An antibody Fv against a phage helix-turn-helix protein

The surface this antibody covers belongs to a helix-turn-helix DNA-binding domain protein from Caudoviricetes. It spans an arginine-bearing helix, a short piece of strand and the loop that follows. All structures and outcomes here come from computer prediction, and real binding may differ.

Target sequence: METTWTDDTPDNSTIGRTPAQIEALIDELKANPGKWAVYSEHVSRGAARQRVHSLKSSPSYADYPLIWRTKRTEPGNVHAPVQVLVCWAAE

Starting design: VH: QVQLQQPGTDLVKPGASVKLSCKASGYFFTDDDMHWVKQRPGQGLEWIGNIDPAEDTINQNEKFKNKATLTVDKSSSTAYMHLSSLTSEDSAVYYCAILSRGVRYWGQGTTLTVSS VL: DIVMTQSQKFMSTSVGDRVSVTCKASQNVGNYLAWYQQKPGQSPKALIYSASNRASGVPDRFTGSGSGTDFTLTISDVQSEDLTEYFCEQSHSTPFTFGGGTKLEIK

The predicted pose of the binder on its target:
């Protein structure tokens, strides 16, 4: 099974999303439960982990059934950026 | 304070196996790869391989593919390297290290002696 | 494998001098180059990462330069504790590889 990705990462990926961008992301995730989208990209797993921590507690996301993961963009490459991935939990 | 704790010495007989340990503290263990490096007396450093504890992926120097096996125990924040079929060529100091961009931490090394 | 060559195994210097240790990669490693100091009986100590960035707590007299294939560690105002061994390391591609080392000695 191939993961379907959405390209909703903004320019300057460390900048937060506007309310309209958040609403669009939530609508797209809800329409595609169980599918993973790239939320953002970070220089390290530590940076990605800290971002996930803040996203899980954000009022913009906290009340939705979202699953967050991190994934190195090139397995085994210690220099590869690490993505934050988000998914609407499949039920 | 990042610390990588290794036993100082180990003495083993030829043909045996040994499991070297590296206990990590002072950071989130799954944030960085754990690397292993061999240094024989008076010689340079040889990279053995690394393991990504978050994804359990391993890169290994082909030279050591049938010699060394890398594992982690996330619950104890400990990395292990199993060395098999020991010979005198395996007598060396073995380091565990974090070799991430911007981050370089080394254990104090385990001196392994394989006595004939 | 990427071969890291430190062409001089030994370099003579005096306290107060300026010395440069060179390292050449057999192929382009970008800026994925680190410099280490190692004193006898001790583990390597990182001096420089990403070719030119000093590691935390490393004195200003240590500077790294270069990119791609040709790299230099420069030690200005050499101190007696600097008379030891230095290695380069590439972390661009696995297997990671190290230079053979350069020992700085008196004279």
């Amino acid at each position: 099974m191939e993961t379907t990705w959405t390209d909703d990462t903004p320019d300057n990926s460390t900048i937060g999303r506007t309310p309209a961008q958040i609403e669009a992301l939530i609508d797209e995730l809800k329409a595609n439960p169980g599918k993973w989208a790239v939320y953002s990209e970070h220089v390290s797993r530590g940076a990605a982990r800290q971002r996930v921590h803040s996203l899980k507690s954000s009022p913009s996301y906290a009340d939705y059934p979202l699953i967050w993961r991190t994934k190195r963009t090139e397995p085994g490459n210690v220099h590869a950026p690490v993505q934050v991935l988000v998914c609407w939990a499949a039920e | 304070q990042v610390q990588l704790q290794q036993p100082g010495t180990d003495l083993v007989k030829p043909g045996a196996s040994v499991k070297l340990s590296c206990k990590a503290s002072g950071y989130f263990f799954t944030d960085d790869d754990m690397h292993w490096v061999k240094q024989r007396p008076g010689q340079g450093l040889e990279w053995i391989g690394n393991i990504d504890p978050a994804e359990d992926t391993i890169n290994q120097n082909e030279k050591f593919k049938n010699k060394a096996t890398l594992t982690v125990d996330k619950s104890s924040s400990t990395a292990y390297m199993h060395l098999s079929s020991l010979t005198s060529e395996d007598s060396a100091v073995y380091y565990c290290a974090i070799l991430s961009r911007g981050v370089r931490y080394w254990g104090q090394g385990t001196t392994l002696t394989v006595s004939s | 494998d990427i071969v890291m060559t430190q062409s001089q195994k030994f370099m003579s210097t005096s306290v107060g001098d300026r010395v440069s240790v060179t390292c050449k990669a057999s192929q382009n490693v970008g800026n994925y180059l680190a410099w280490y100091q190692q004193k006898p009986g001790q583990s390597p100590k990182a001096l420089i990462y990403s070719a030119s960035n000093r590691a935390s707590g490393v004195p200003d007299r240590f500077t790294g330069s270069g990119s791609g294939t040709d790299f230099t560690l420069t030690i200005s105002d050499v101190q007696s504790e600097d008379l030891t061994e230095y290695f380069c390391e590439q972390s661009h591609s696995t297997p990671f590889t190290f230079g053979g080392g350069t020992k700085l000695e008196i004279k």

Numbering is sequential along each chain. Binder residues are marked VH or VL, and unmarked residues are the target's. At the start, VH D31 forms a salt bridge with R49, VH D33 with R72, VH E55 with R45, and VH D52 with both R45 and R72. Along the loop, VH N59 hydrogen-bonds to the G76 backbone, VL F96 meets V78, and VL Y32 and VL S91 meet H79.

In the first trial, predicted binding by the VH F28D + VL Y32L variant trails that of the starting design. The original rings rest against R49 and H79, respectively, and the smaller side chains may not replace their broad faces. The variant has no reliable pose, so its contacts are unknown.

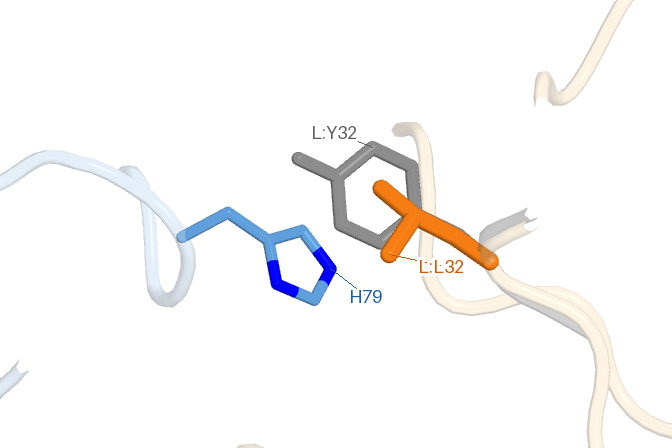
VL Y32L beside H79, overlaid on the earlier pose, with the old side chain gray, the new one orange and target residues blue. These views use one predicted model apiece and draw its polar contacts as dashes; the text goes by what most predictions agree on, which may be fewer bonds.

With VH D33E + VH D52N in place, predicted binding is weaker than for the starting design. Both aspartates pair with R72, and VH D52 also with R45. The new pose is uncertain, but lengthening one acid and neutralizing the other plausibly upsets this network.

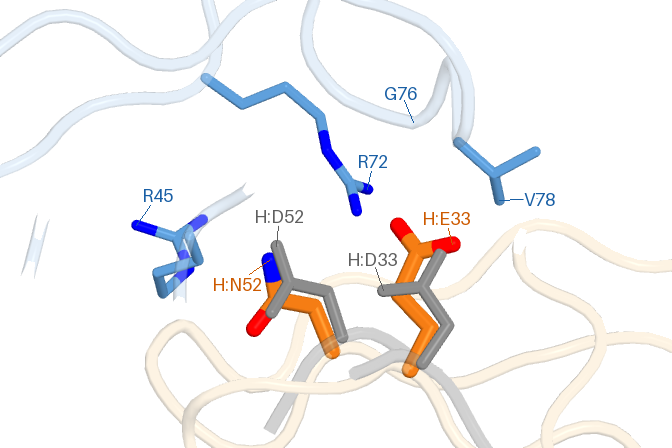
VH D33E + VH D52N near R45, R72 and V78, overlaid on the earlier pose.

The VH F28L + VH E55L variant's predicted engagement with the target fades. Leucine lacks the ring that VH F28 lays against R49, and it cannot reproduce the salt bridge from VH E55 to R45 or its hydrogen bond to the R72 backbone. Without a dependable pose, either loss could be responsible.

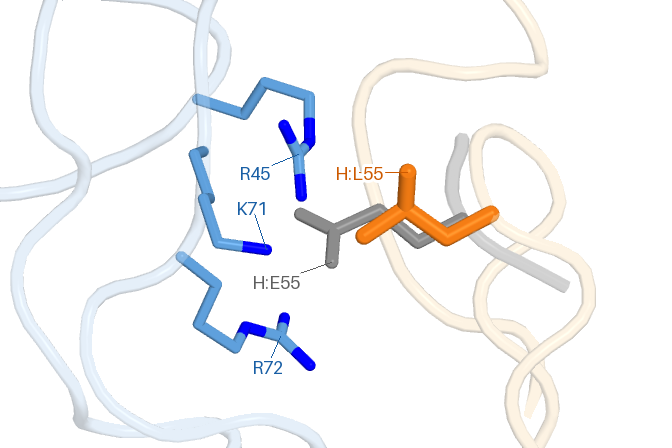
VH E55L near R45, K71 and R72, overlaid on the earlier pose.

The modelled grip of the VH T57V + VL G30D variant tightens. VH T57 only grazes G76, whereas valine settles against P75, a nonpolar partner that probably suits it. VL position 30 makes no lasting contact before or after, and VH D33 loses its touch on V78. Credit cannot be divided, and both replacements enter the best design so far.

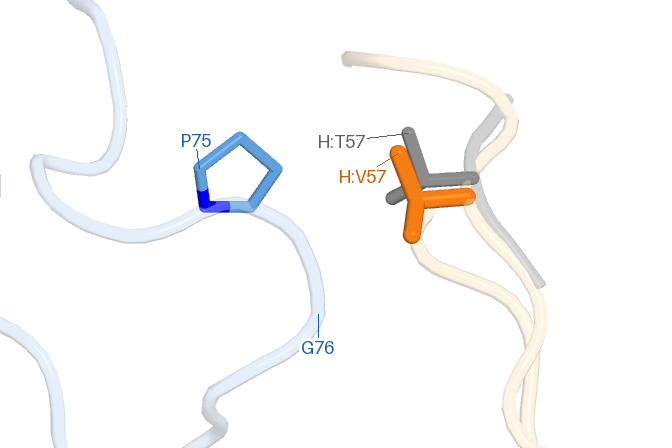
VH T57V beside P75 and G76.

Predicted binding by the VH D31K + VH D52Y variant falls far behind that of the best design so far. The aspartates pair with R49, R45 and R72. No clear pose emerges, but lysine would face a like charge, and tyrosine brings bulk without a compensating negative charge.

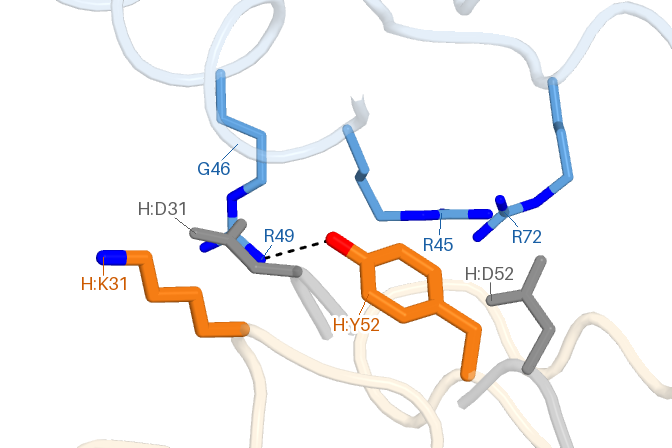
VH D31K + VH D52Y near R45, G46, R49 and R72.

With VL T94K + VL P95I in place, predicted binding is much stronger than for the best design so far. Neither original residue holds the target. The lysine lies along E74, G76 and N77, forming a salt bridge with E74 and a hydrogen bond to the P75 backbone. Its reach and charge offer a likely explanation, although the isoleucine, which makes no lasting contact, may help by reshaping CDR-L3. Both are carried forward.

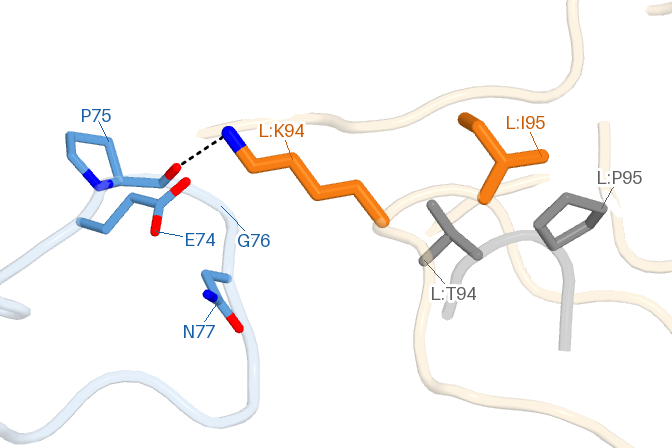
VL T94K + VL P95I near E74, P75, G76 and N77.

The VH T30S + VL K94E variant's predicted engagement fades sharply from that of the best design so far. VH T30 merely brushes R45, while VL K94 pairs with E74. The pose is unresolved, but setting glutamate opposite glutamate seems the likelier cause.

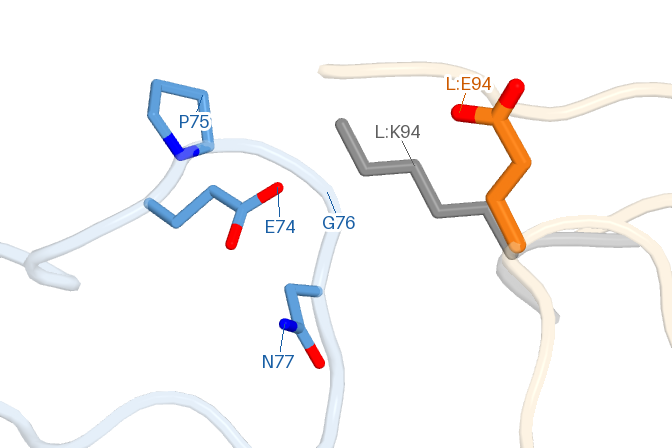
VL K94E near E74, P75, G76 and N77, overlaid on the earlier pose.

The modelled grip of the VH D33N + VH E55R variant loosens greatly. The original acids pair with R72 and R45, and VH E55 also rests against K71. Removing one charge and reversing the other probably brings repulsion into this basic patch, though the variant cannot be placed reliably.

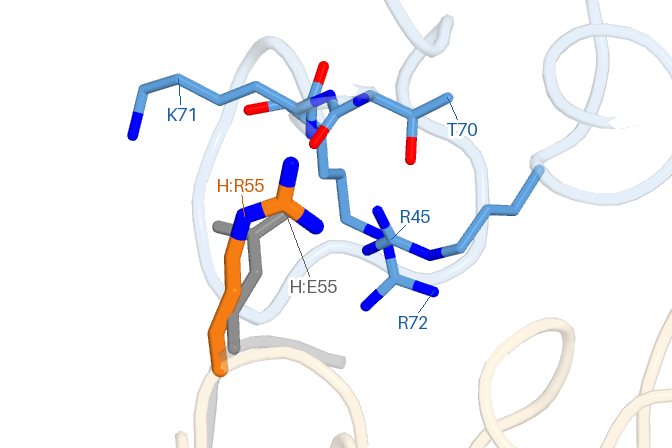
VH E55R near R45, K71 and R72, overlaid on the earlier pose.

Predicted binding by the VH L99D + VL N31D variant surpasses that of the best design so far. Neither position, in CDR-H3 and CDR-L1 respectively, makes steady contact before or after. Elsewhere, VH D33 regains V78 and VL S91 adds a hydrogen bond to H79. The effect appears indirect, perhaps through loop adjustment or longer-range attraction to the basic surface. Both replacements are kept.

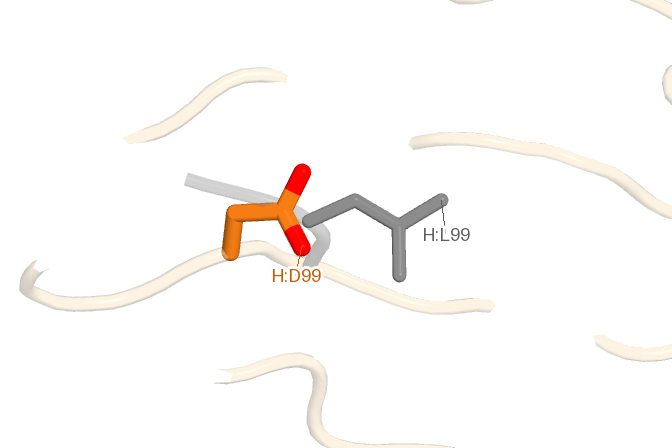
VH L99D, with no target residue close enough to draw.

With VH E55D + VL K94T in place, predicted binding is far weaker than for the best design so far. VH E55 by now forms salt bridges with both R45 and K71, but aspartate loses steady contact, suggesting that charge without reach is insufficient. The threonine only skims G76, giving up the lysine's bonds to E74 and P75.

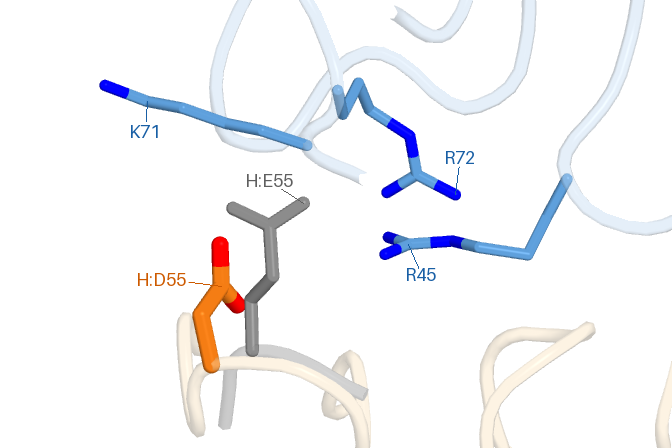
VH E55D near R45, K71 and R72.

The VH D31S + VL S91T variant's predicted engagement drops steeply. Serine cannot replace the salt bridge from VH D31 to R49, and threonine's extra methyl might disturb the hydrogen bonding of VL S91 to H79. With no trustworthy pose, both explanations remain tentative.

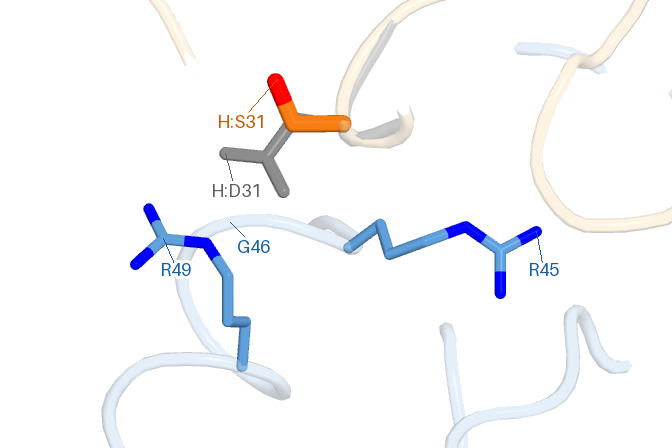
VH D31S near R45, G46 and R49, overlaid on the earlier pose.

The modelled grip of the VH D33Q + VH A54D variant loosens markedly. Glutamine keeps the contact with V78 but loses the salt bridge to R72. The new aspartate rests on R45, as alanine does, and adds a salt bridge, while VH E55 stops lying against that arginine. A new ion pair at R45 apparently does not make up for these losses.

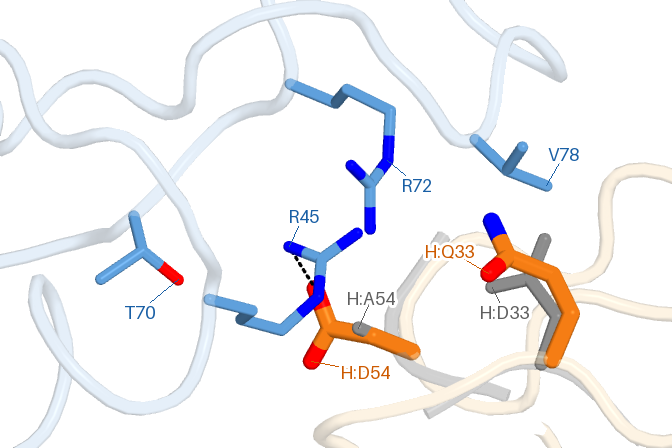
VH D33Q + VH A54D near R45, R72 and V78.

Predicted binding by the VH D31Q + VH A54T variant lags far behind that of the best design so far. Glutamine removes the charge facing R49, and branched threonine may crowd R45 where alanine fits. The model offers no firm placement to test either idea.

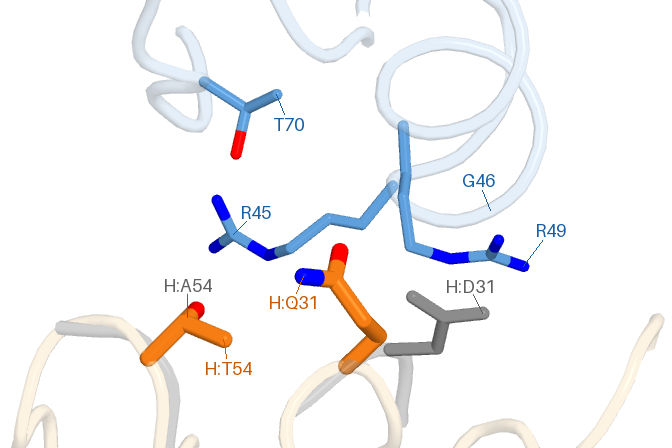
VH D31Q + VH A54T near R45, G46 and R49, overlaid on the earlier pose.

With VL I95P + VL F96L in place, predicted binding is much weaker than for the best design so far. The pose is uncertain. Leucine may cover V78 less well than phenylalanine, and restoring proline at a position with no steady contact could redirect the neighboring VL K94.

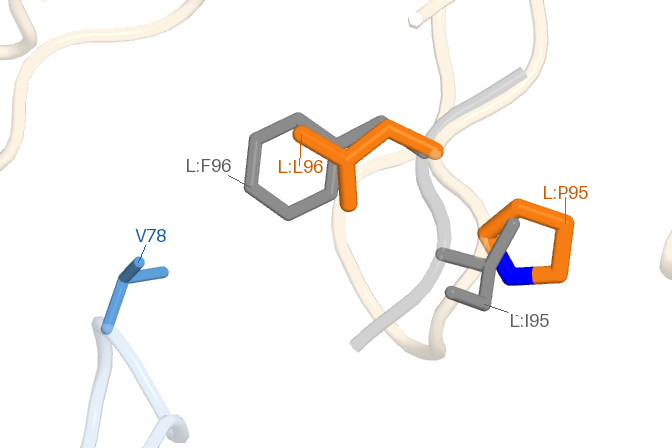
VL I95P + VL F96L near V78, overlaid on the earlier pose.

The VH E55D + VL K94A variant's predicted engagement fades severely. No dependable pose results, but the shorter acid may again fall short of R45 and K71, and alanine cannot pair with E74. Since both positions change together, their separate costs remain unknown.

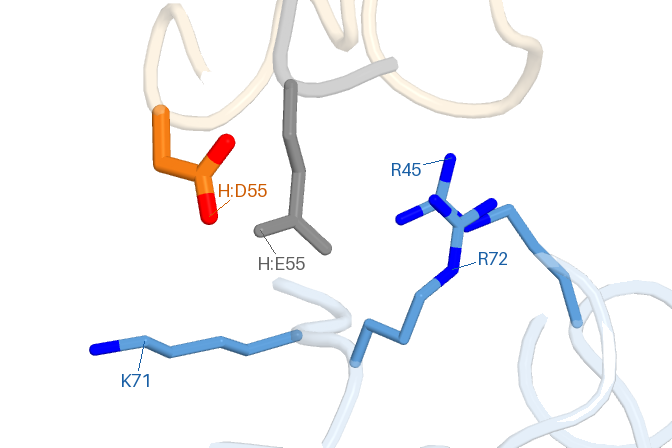
VH E55D beside R45, K71 and R72.

The modelled grip of the VH D33Y + VL F96H variant loosens relative to the best design so far. Tyrosine spreads over R72, G76 and V78 and hydrogen-bonds to the G76 backbone, but forfeits the salt bridge to R72. Histidine keeps the contact with V78, though with a more polar ring. Elsewhere, VH N59 gains packing against G76 and VL S91 against H79, while VH D31 loses some against R49. The added contact seemingly fails to offset the losses.

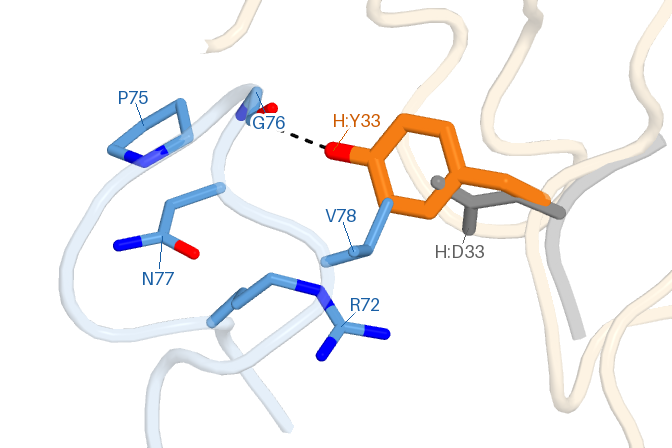
VH D33Y near R72, P75, G76, N77 and V78.

The best design overall carries VH T57V + VH L99D + VL G30D + VL N31D + VL T94K + VL P95I. It has a confidently modelled interface and is predicted to bind far better than the starting design.

Final design: VH: QVQLQQPGTDLVKPGASVKLSCKASGYFFTDDDMHWVKQRPGQGLEWIGNIDPAEDVINQNEKFKNKATLTVDKSSSTAYMHLSSLTSEDSAVYYCAIDSRGVRYWGQGTTLTVSS VL: DIVMTQSQKFMSTSVGDRVSVTCKASQNVDDYLAWYQQKPGQSPKALIYSASNRASGVPDRFTGSGSGTDFTLTISDVQSEDLTEYFCEQSHSKIFTFGGGTKLEIK

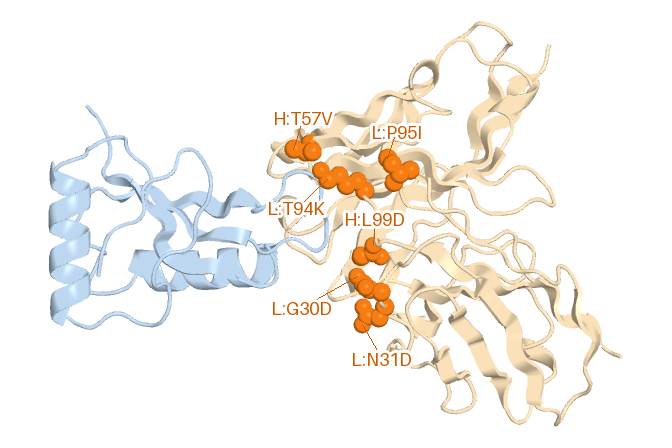
The final complex, with the target pale blue, the binder pale orange and side chains that differ from the start as orange spheres.

The predictions favor a binder that matches this surface's charges locally. Aspartates at VH 31, 33 and 52 and the longer glutamate at VH 55 meet R45, R49, K71 and R72, while lysine at VL 94, accompanied by isoleucine at VL 95, reaches E74. Aromatic rings at VH 28, VL 32 and VL 96 cover R49, H79 and V78. Valine at VH 57 suits P75, alanine at VH 54 fits against R45, and VH N59 and VL S91 hydrogen-bond to the loop. Extra acids away from the contact surface may also help.

The predictions disfavor neutralizing or reversing the paired charges, changing the length of the contacting acids, and trading the rings for smaller or more polar side chains. Because every trial changes two residues, these preferences are inferred from pairs, and no single replacement's contribution is established.